Side-chain swaps in a minibinder against a pentapeptide repeat protein

The target was a pentapeptide repeat-containing protein from Morganellaceae: MINLYFESTDEIKKIDSDTLDGYDFSGELLHTAIFEGLSLQHASFEQANLRSANFAYCILNNTNFTSSLLMNTNFLGASLINCKLVNSKLSGAFFQDANLEGANLKNADLFAVNMNNANLKGANMNASRIMDATFTNAIFDKNTIWPEGFSPLKAGAKYVD

The starting design was a 94-residue helical minibinder: MSEKQEKIAEEIAKELEKILKEAVEKGDKDDEKIKEKLKKVIKEKIKNFNLLEILAIIHLVDRKMKIEYVDKFGDVLNEALEEAVEEVAEEQEQ

In silico complex, binder last:
């Protein structure tokens, strides 16, 4: 039994599981949920409402956020290796210092997203409103996919390898 | 600066909830009309802050909003917040 806490309410969500790894949160209302520091590898948040949720320093490798609402979500320092963020709404999300290596952000909405110092090696960054995101000192490599006409170098990202 | 942002976020959340509570009480289902009311309040309160400050304030607003309104009005609220930020940012560039 795992207790999940929220910033917006004192109500506790009890999860009948010994681990959040592989747990299915698809379609759930998780506004302001506090996951900070937890492991959620291979979990699913497909179509979940995660607005203002806190994933700071989580281990989220291979986690599925497809079509989720992630506005203002905190991913500070999180590990998101090979995660799926396809079609997600990420407006205002914080990925500062996050590891997004191999992550798939195809068709994600990046308005006002902070990717500063993020690891974007191998990521699919073919996302919308990427010009409104920040990439200061983010790193990328030859396998990172960028939208046509976007220059990560002009945005302050650094090529490695 | 955190204290100032916290106070503004609390004011915004209270005013948005007032609008949403009234919409529930009246059975108002005109999402566009509700969105425009929410957006007007948000823009007025954030117009003198820079983009980074605005995003911090909006994050705090989300943390202060009661879950019942987020659940019932989530799309309308999200659109109002997003459009307000975009419009203020554009107006500041002019």
């Amino acid at each position: 039994m795992i207790n999940l806490y929220f910033e917006s309410t004192d109500e506790i969500k009890k999860i009948d599981s010994d681990t959040l790894d592989g747990y299915d949160f698809s379609g759930e209302l998780l506004h302001t949920a506090i996951f900070e520091g937890l492991s959620l590898q291979h979990a699913s948040f497909e179509q979940a409402n995660l607005r203002s949720a806190n994933f700071a320093y989580c281990i989220l490798n291979n986690t599925n956020f497809t079509s989720s609402l992630l506005m203002n979500t905190n991913f500070l320092g999180a590990s998101l290796i090979n995660c799926k963020l396809v079609n997600s709404k990420l407006s205002g999300a914080f990925f500062q210092d996050a590891n997004l290596e191999g992550a798939n952000l195809k068709n994600a909405d990046l308005f006002a997203v902070n990717m500063n110092n993020a690891n974007l090696k191998g990521a699919n960054m073919n996302a919308s409103r990427i010009m409104d995101a920040t990439f200061t000192n983010a790193i990328f490599d030859k396998n990172t996919i960028w939208p046509e006409g976007f220059s990560p170098l002009k945005a302050g990202a650094k090529y490695v390898d | 600066m955190s204290e100032k942002q916290e106070k503004i976020a609390e004011e915004i959340a209270k005013e948005l909830e007032k609008i949403l509570k009234e919409a529930v009480e009246k059975g108002d289902k005109d999402d566009e009309k509700i969105k425009e009311k929410l957006k007007k309040v948000i823009k007025e309160k954030i117009k003198n802050f820079n983009l980074l400050e605005i995003l911090a304030i909006i994050h705090l607003v989300d943390r202060k909003m009661k879950i019942e309104y987020v659940d019932k009005f989530g799309d309308v609220l999200n659109e109002a917040l997003e459009e307000a930020v975009e419009e203020v940012a554009e107006e500041q560039e002019q």

The site lay across the target's loops, running from Glu7, Leu29 and His31, through Arg51, Ser52, Met71 and Asn72, to Ser91, Phe111, Ala112 and Arg129. The binder faced this mixed polar and hydrophobic surface with helices 3 and 4. Nothing was measured in the lab; all structures and outcomes were computed predictions. Each variant was built on and compared with the baseline, the best design up to that point.

The first swap was L55Y, on helix 3, and here it raised predicted binding. The leucine had rested against the target's Ala112. Tyrosine kept that contact, spread onto Asn72, Ser91 and Gly92, and made a backbone hydrogen bond with Asn72. The larger ring probably covered these loops better, although contacts shifted elsewhere too, with the binder's Glu82 gaining a salt bridge to the target's Arg51. This became the baseline.

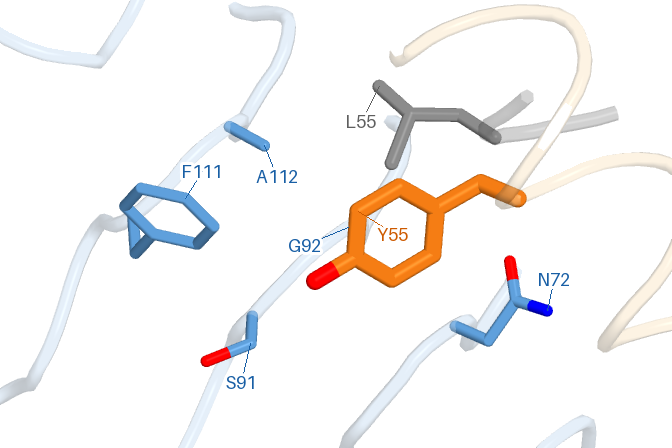
L55Y, with the old side chain in gray, the new one in orange, and target residues Asn72, Ser91, Gly92, Phe111 and Ala112 in blue. Throughout, dashed lines are the polar contacts of just the one model drawn; the text counts only contacts that most of the models share.

Predicted affinity for the Y55S+I58V+D62K variant went down sharply, and the binder could no longer be placed reliably. Of these helix 3 residues, Ile58 had only grazed the target, whereas Asp62 had formed a salt bridge with the target's Arg51 and a hydrogen bond with its Ser52. A lysine there might repel the arginine, but serine also removed the ring at 55, so the blame could not be assigned.

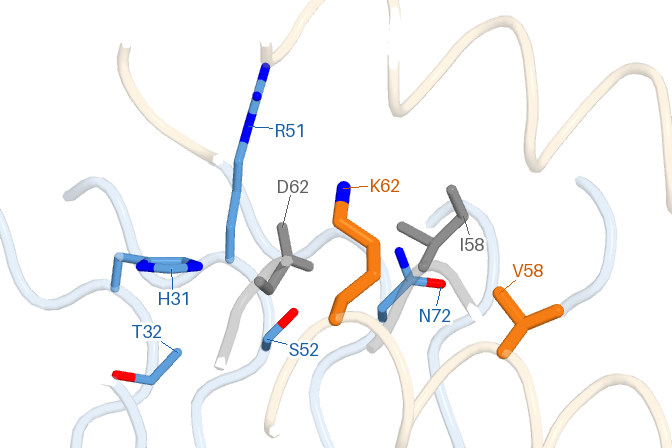
D62K and I58V, with target residues His31, Arg51, Ser52 and Asn72.

In this model, D62I alone appeared to leave the binder far worse at binding the target, with no trustworthy docking. Aspartate had nestled among the target's His31, Arg51 and Ser52. Isoleucine's side chain offers neither charge nor hydrogen bonds, which suggested that this polar patch needed a polar partner.

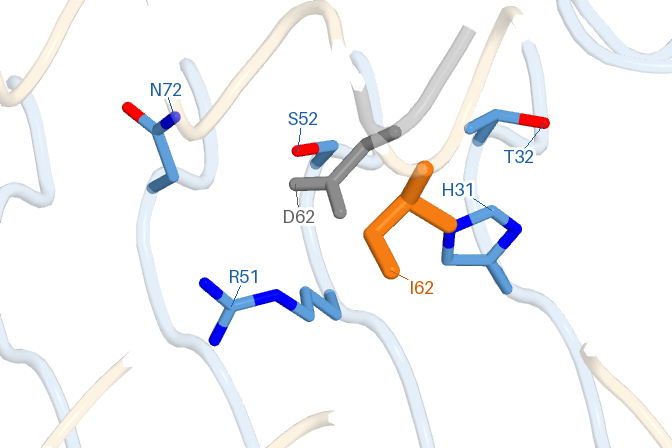
D62I laid onto the earlier design's pose, with target residues His31, Arg51, Ser52 and Asn72.

D71K, on helix 4, was expected to leave binding about as it was. Aspartate and lysine each leaned on the target's Leu29, an uncharged neighbor that presumably cared little about the reversal of charge. The baseline kept Asp71.

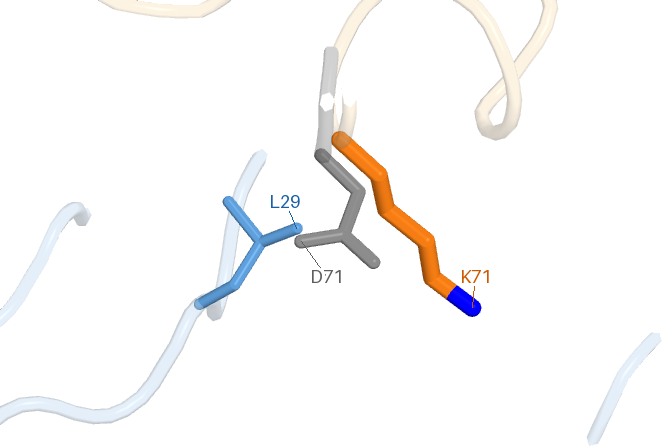
D71K beside target residue Leu29.

The modeled complex suggested that V70T, also on helix 4, greatly loosened binding relative to the baseline. Valine had packed against the target's His31, while threonine only brushed His31 and Arg51, and several other contacts rearranged. The two side chains are nearly the same shape, so the likely cost was trading a methyl for a hydroxyl against the histidine ring.

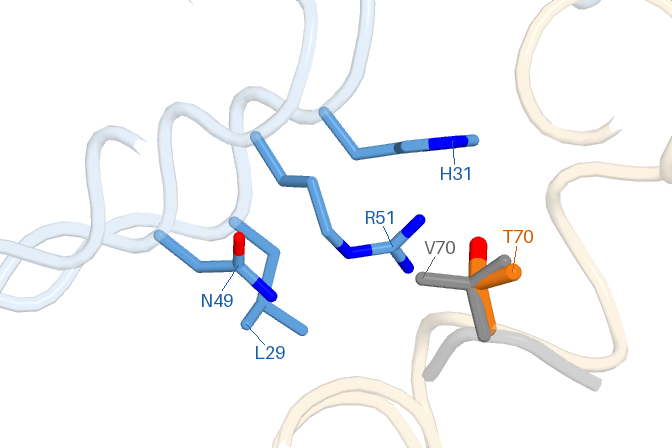
V70T, with target residues Leu29, His31, Asn49 and Arg51.

Next came Y55F+D62L+D71V, which lowered computed binding severely and left the binder's position uncertain. It removed the tyrosine hydroxyl, the carboxylate paired with the target's Arg51, and the charge beside the target's Leu29. Given D62I, leucine at 62 was the natural suspect, though this variant did not isolate it.

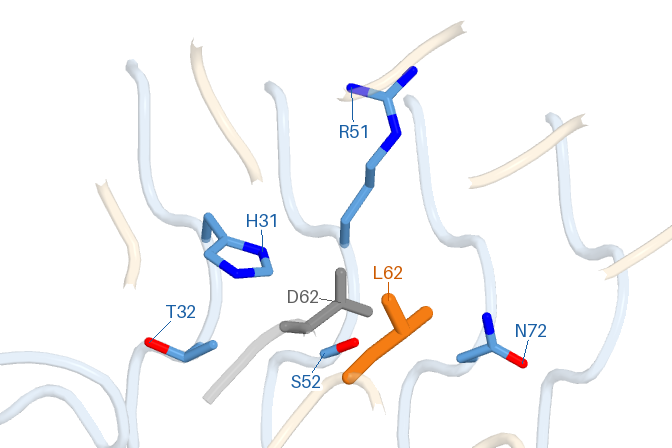
D62L, with target residues His31, Arg51, Ser52 and Asn72.

Predicted affinity for the Y55H+H59K+D71F variant fell a long way. In the baseline, the binder's Tyr55 covered the target loops around Gly92, His59 lay against the target's Ser52, and Asp71 met its Leu29. A smaller ring at 55 or a bulky one at 71 might have fitted poorly, but there was no reliable complex from which to read the cause.

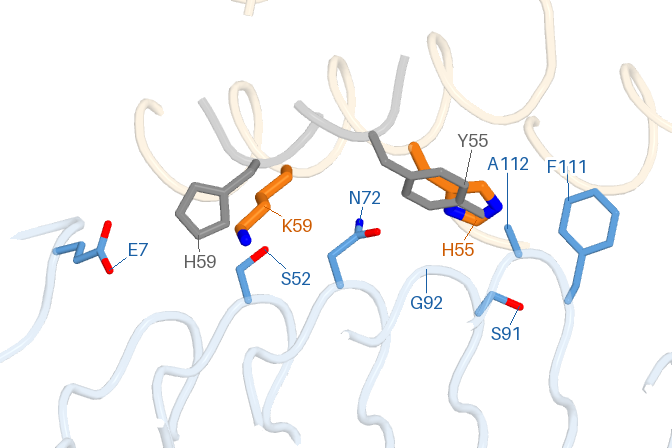
Y55H and H59K, with target residues including Ser52, Asn72, Gly92 and Ala112.

In this model, D62Q+L81E+A89Y appeared to make the binder much worse at binding, and no convincing arrangement emerged. Glutamine is polar but cannot replace the salt bridge to the target's Arg51. On helix 4, glutamate replaced a leucine that lay against the same arginine, and tyrosine added bulk where alanine had just reached the target's Phe111. Any of these could have contributed.

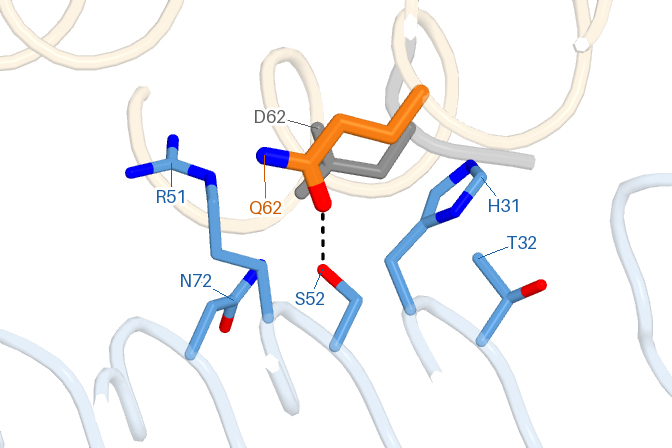
D62Q, with target residues His31, Arg51, Ser52 and Asn72.

R63L, on helix 3, was expected to leave binding essentially unchanged. Arginine had formed a salt bridge with the target's Glu7; leucine gave that up but still touched Glu7 and also reached Thr32. Either the bridge was worth little or the new packing made up for it. Arg63 stayed in the baseline.

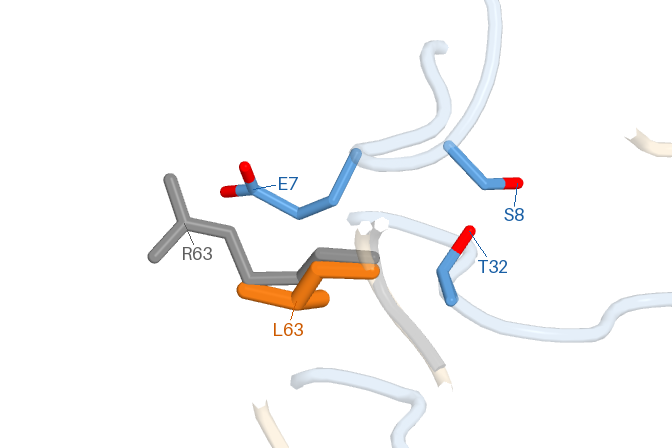
R63L, with target residues Glu7, Ser8 and Thr32.

The modeled complex suggested that E82S loosened binding compared with the baseline. From helix 4, glutamate had paired with the target's Arg51, lain against Met71 and hydrogen-bonded to Ser91. Serine scarcely reached the latter two and lost the salt bridge. The binder's Asn78 picked up a hydrogen bond to that arginine, apparently too little to compensate.

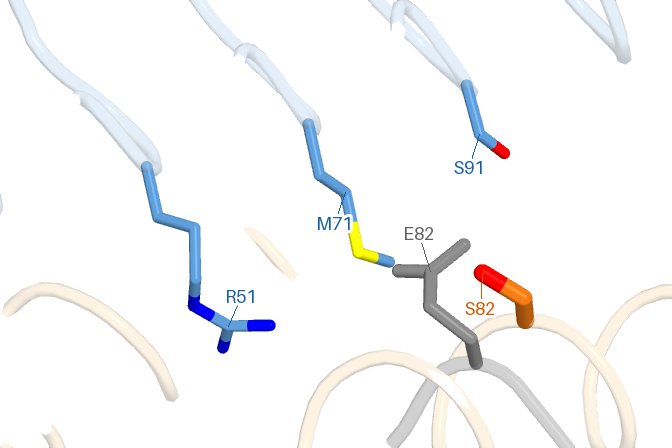
E82S, with target residues Arg51, Met71 and Ser91.

A turn further along helix 4, V85N lowered predicted binding drastically, leaving no dependable placement. Valine had made only glancing contact with the target's Phe111, so the contacts did not explain a loss this large. Asparagine is polar and a poor helix former, and may have unsettled this stretch of the binder.

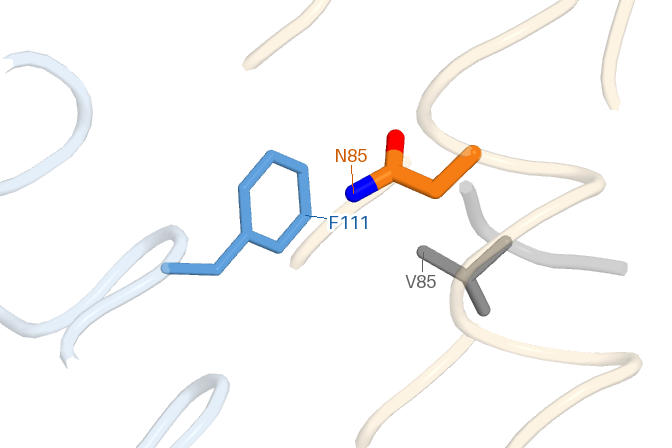
V85N beside target residue Phe111.

Predicted affinity for the L81I variant stayed about the same. Isoleucine lay against the target's Arg51 just as leucine had, suggesting that either branching pattern supplied enough hydrophobic surface. The swap was not carried forward.

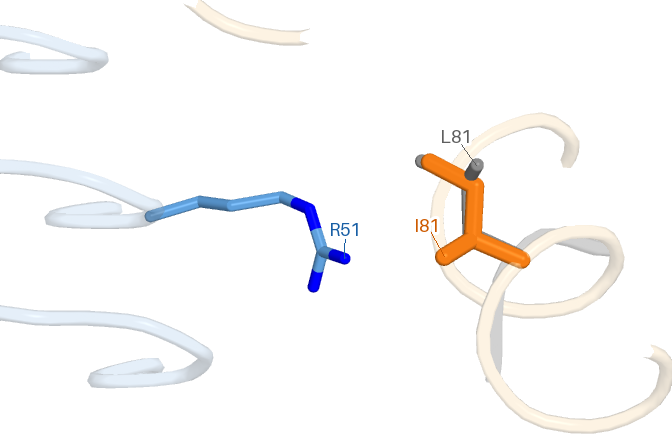
L81I beside target residue Arg51.

In this model, E82D appeared to leave the binder better at binding the target. Aspartate kept the salt bridge to the target's Arg51 while giving up the contacts with Met71 and Ser91. Taken with E82S, this pointed to the charge as what mattered, and the shorter side chain perhaps held it in place with less flexibility to lose. The baseline now carried L55Y+E82D.

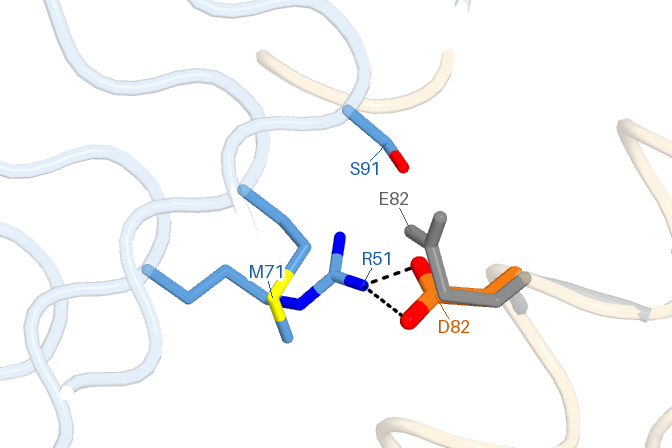
E82D, with target residues Arg51, Met71 and Ser91.

E86K, on helix 4, was expected to weaken binding greatly. Glutamate had formed a salt bridge with the target's Arg129, despite the nearby negative charge of its Asp109. Lysine preserved the packing against the target's Phe111 but set a positive charge beside Arg129, and the binder's Asp82 also lost its bridge to Arg51. The charge reversal thus seemed to disturb more than its immediate surroundings.

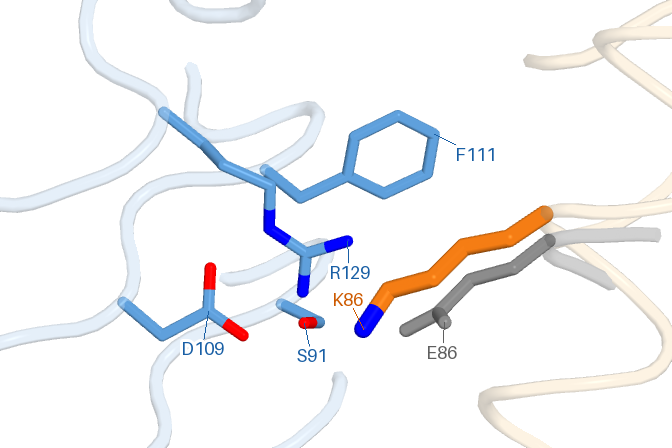
E86K, with target residues Ser91, Asp109, Phe111 and Arg129.

The modeled complex suggested that Y55L+H59K+M65I tightened binding relative to the baseline. The restored Leu55 only skimmed the loops that tyrosine had covered. Lys59 lay against the target's Asn72, where histidine had bonded to Ser52, and the binder's loop residue 65 hardly met the target's Ser8 before or after. Meanwhile the binder's Asp62 gained a hydrogen bond to Asn72, and its Ile67 reached the target's His31. Better seating around Asp62 may have outweighed the lost ring, but no single swap could take the credit. All three were carried forward.

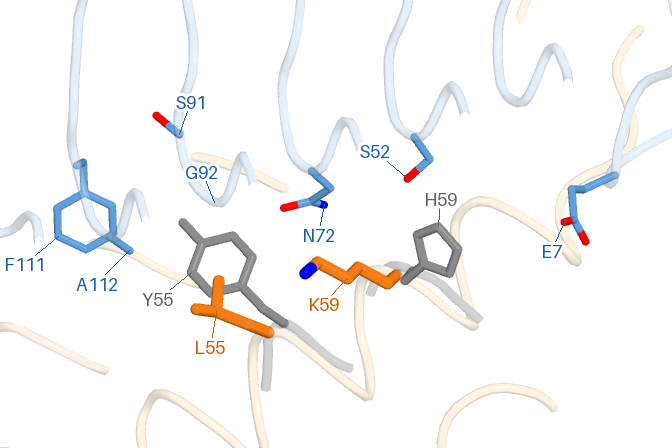
Y55L and H59K, with target residues including Ser52, Asn72, Gly92 and Ala112.

On that baseline, K43L+D62K+V70E lowered predicted binding steeply and gave no credible complex. Lys43, on helix 2, had made no consistent contact with the target. The other swaps put a positive charge where aspartate had paired with the target's Arg51, and a carboxylate where valine had met its His31. Both positions had been sensitive to single swaps, so either could plausibly account for the drop.

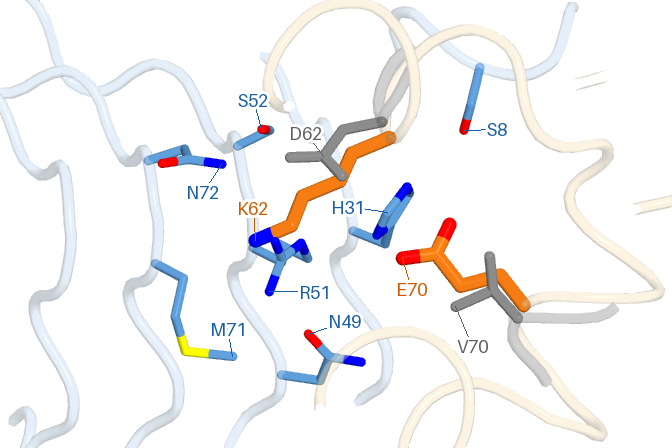
D62K and V70E laid onto the earlier design's pose, with target residues including His31, Arg51, Ser52 and Asn72.

The best design overall differed from the start by H59K+M65I+E82D, and was predicted to bind far better, with a confidently modeled interface. Its sequence was: MSEKQEKIAEEIAKELEKILKEAVEKGDKDDEKIKEKLKKVIKEKIKNFNLLEILAIIKLVDRKIKIEYVDKFGDVLNEALDEAVEEVAEEQEQ

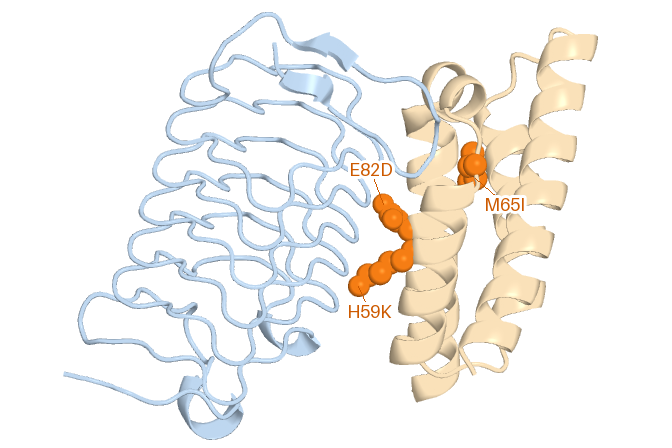
The whole final complex, with the target in pale blue, the binder in pale orange, and the side chains that differ from the start as orange spheres.

The predictions favored a binder that met the target's arginines with acidic side chains. That meant aspartate at binder position 62, among the target's His31, Arg51, Ser52 and Asn72; an acid at 82 for Arg51, with aspartate preferred to glutamate; and glutamate at 86 for Arg129. They also favored hydrophobic support on helix 4, with valine at 70 against the target's His31, valine at 85 near its Phe111, and leucine or isoleucine at 81. Tyrosine at 55 helped as a single swap, yet leucine served in the best design alongside Lys59 and Ile65, while lysine at 71 and leucine at 63 were tolerated. The changes to avoid, by these predictions, were removing or reversing the negative charge at 62, 82 or 86, and putting polar side chains at 70 or 85, even ones close to valine in size.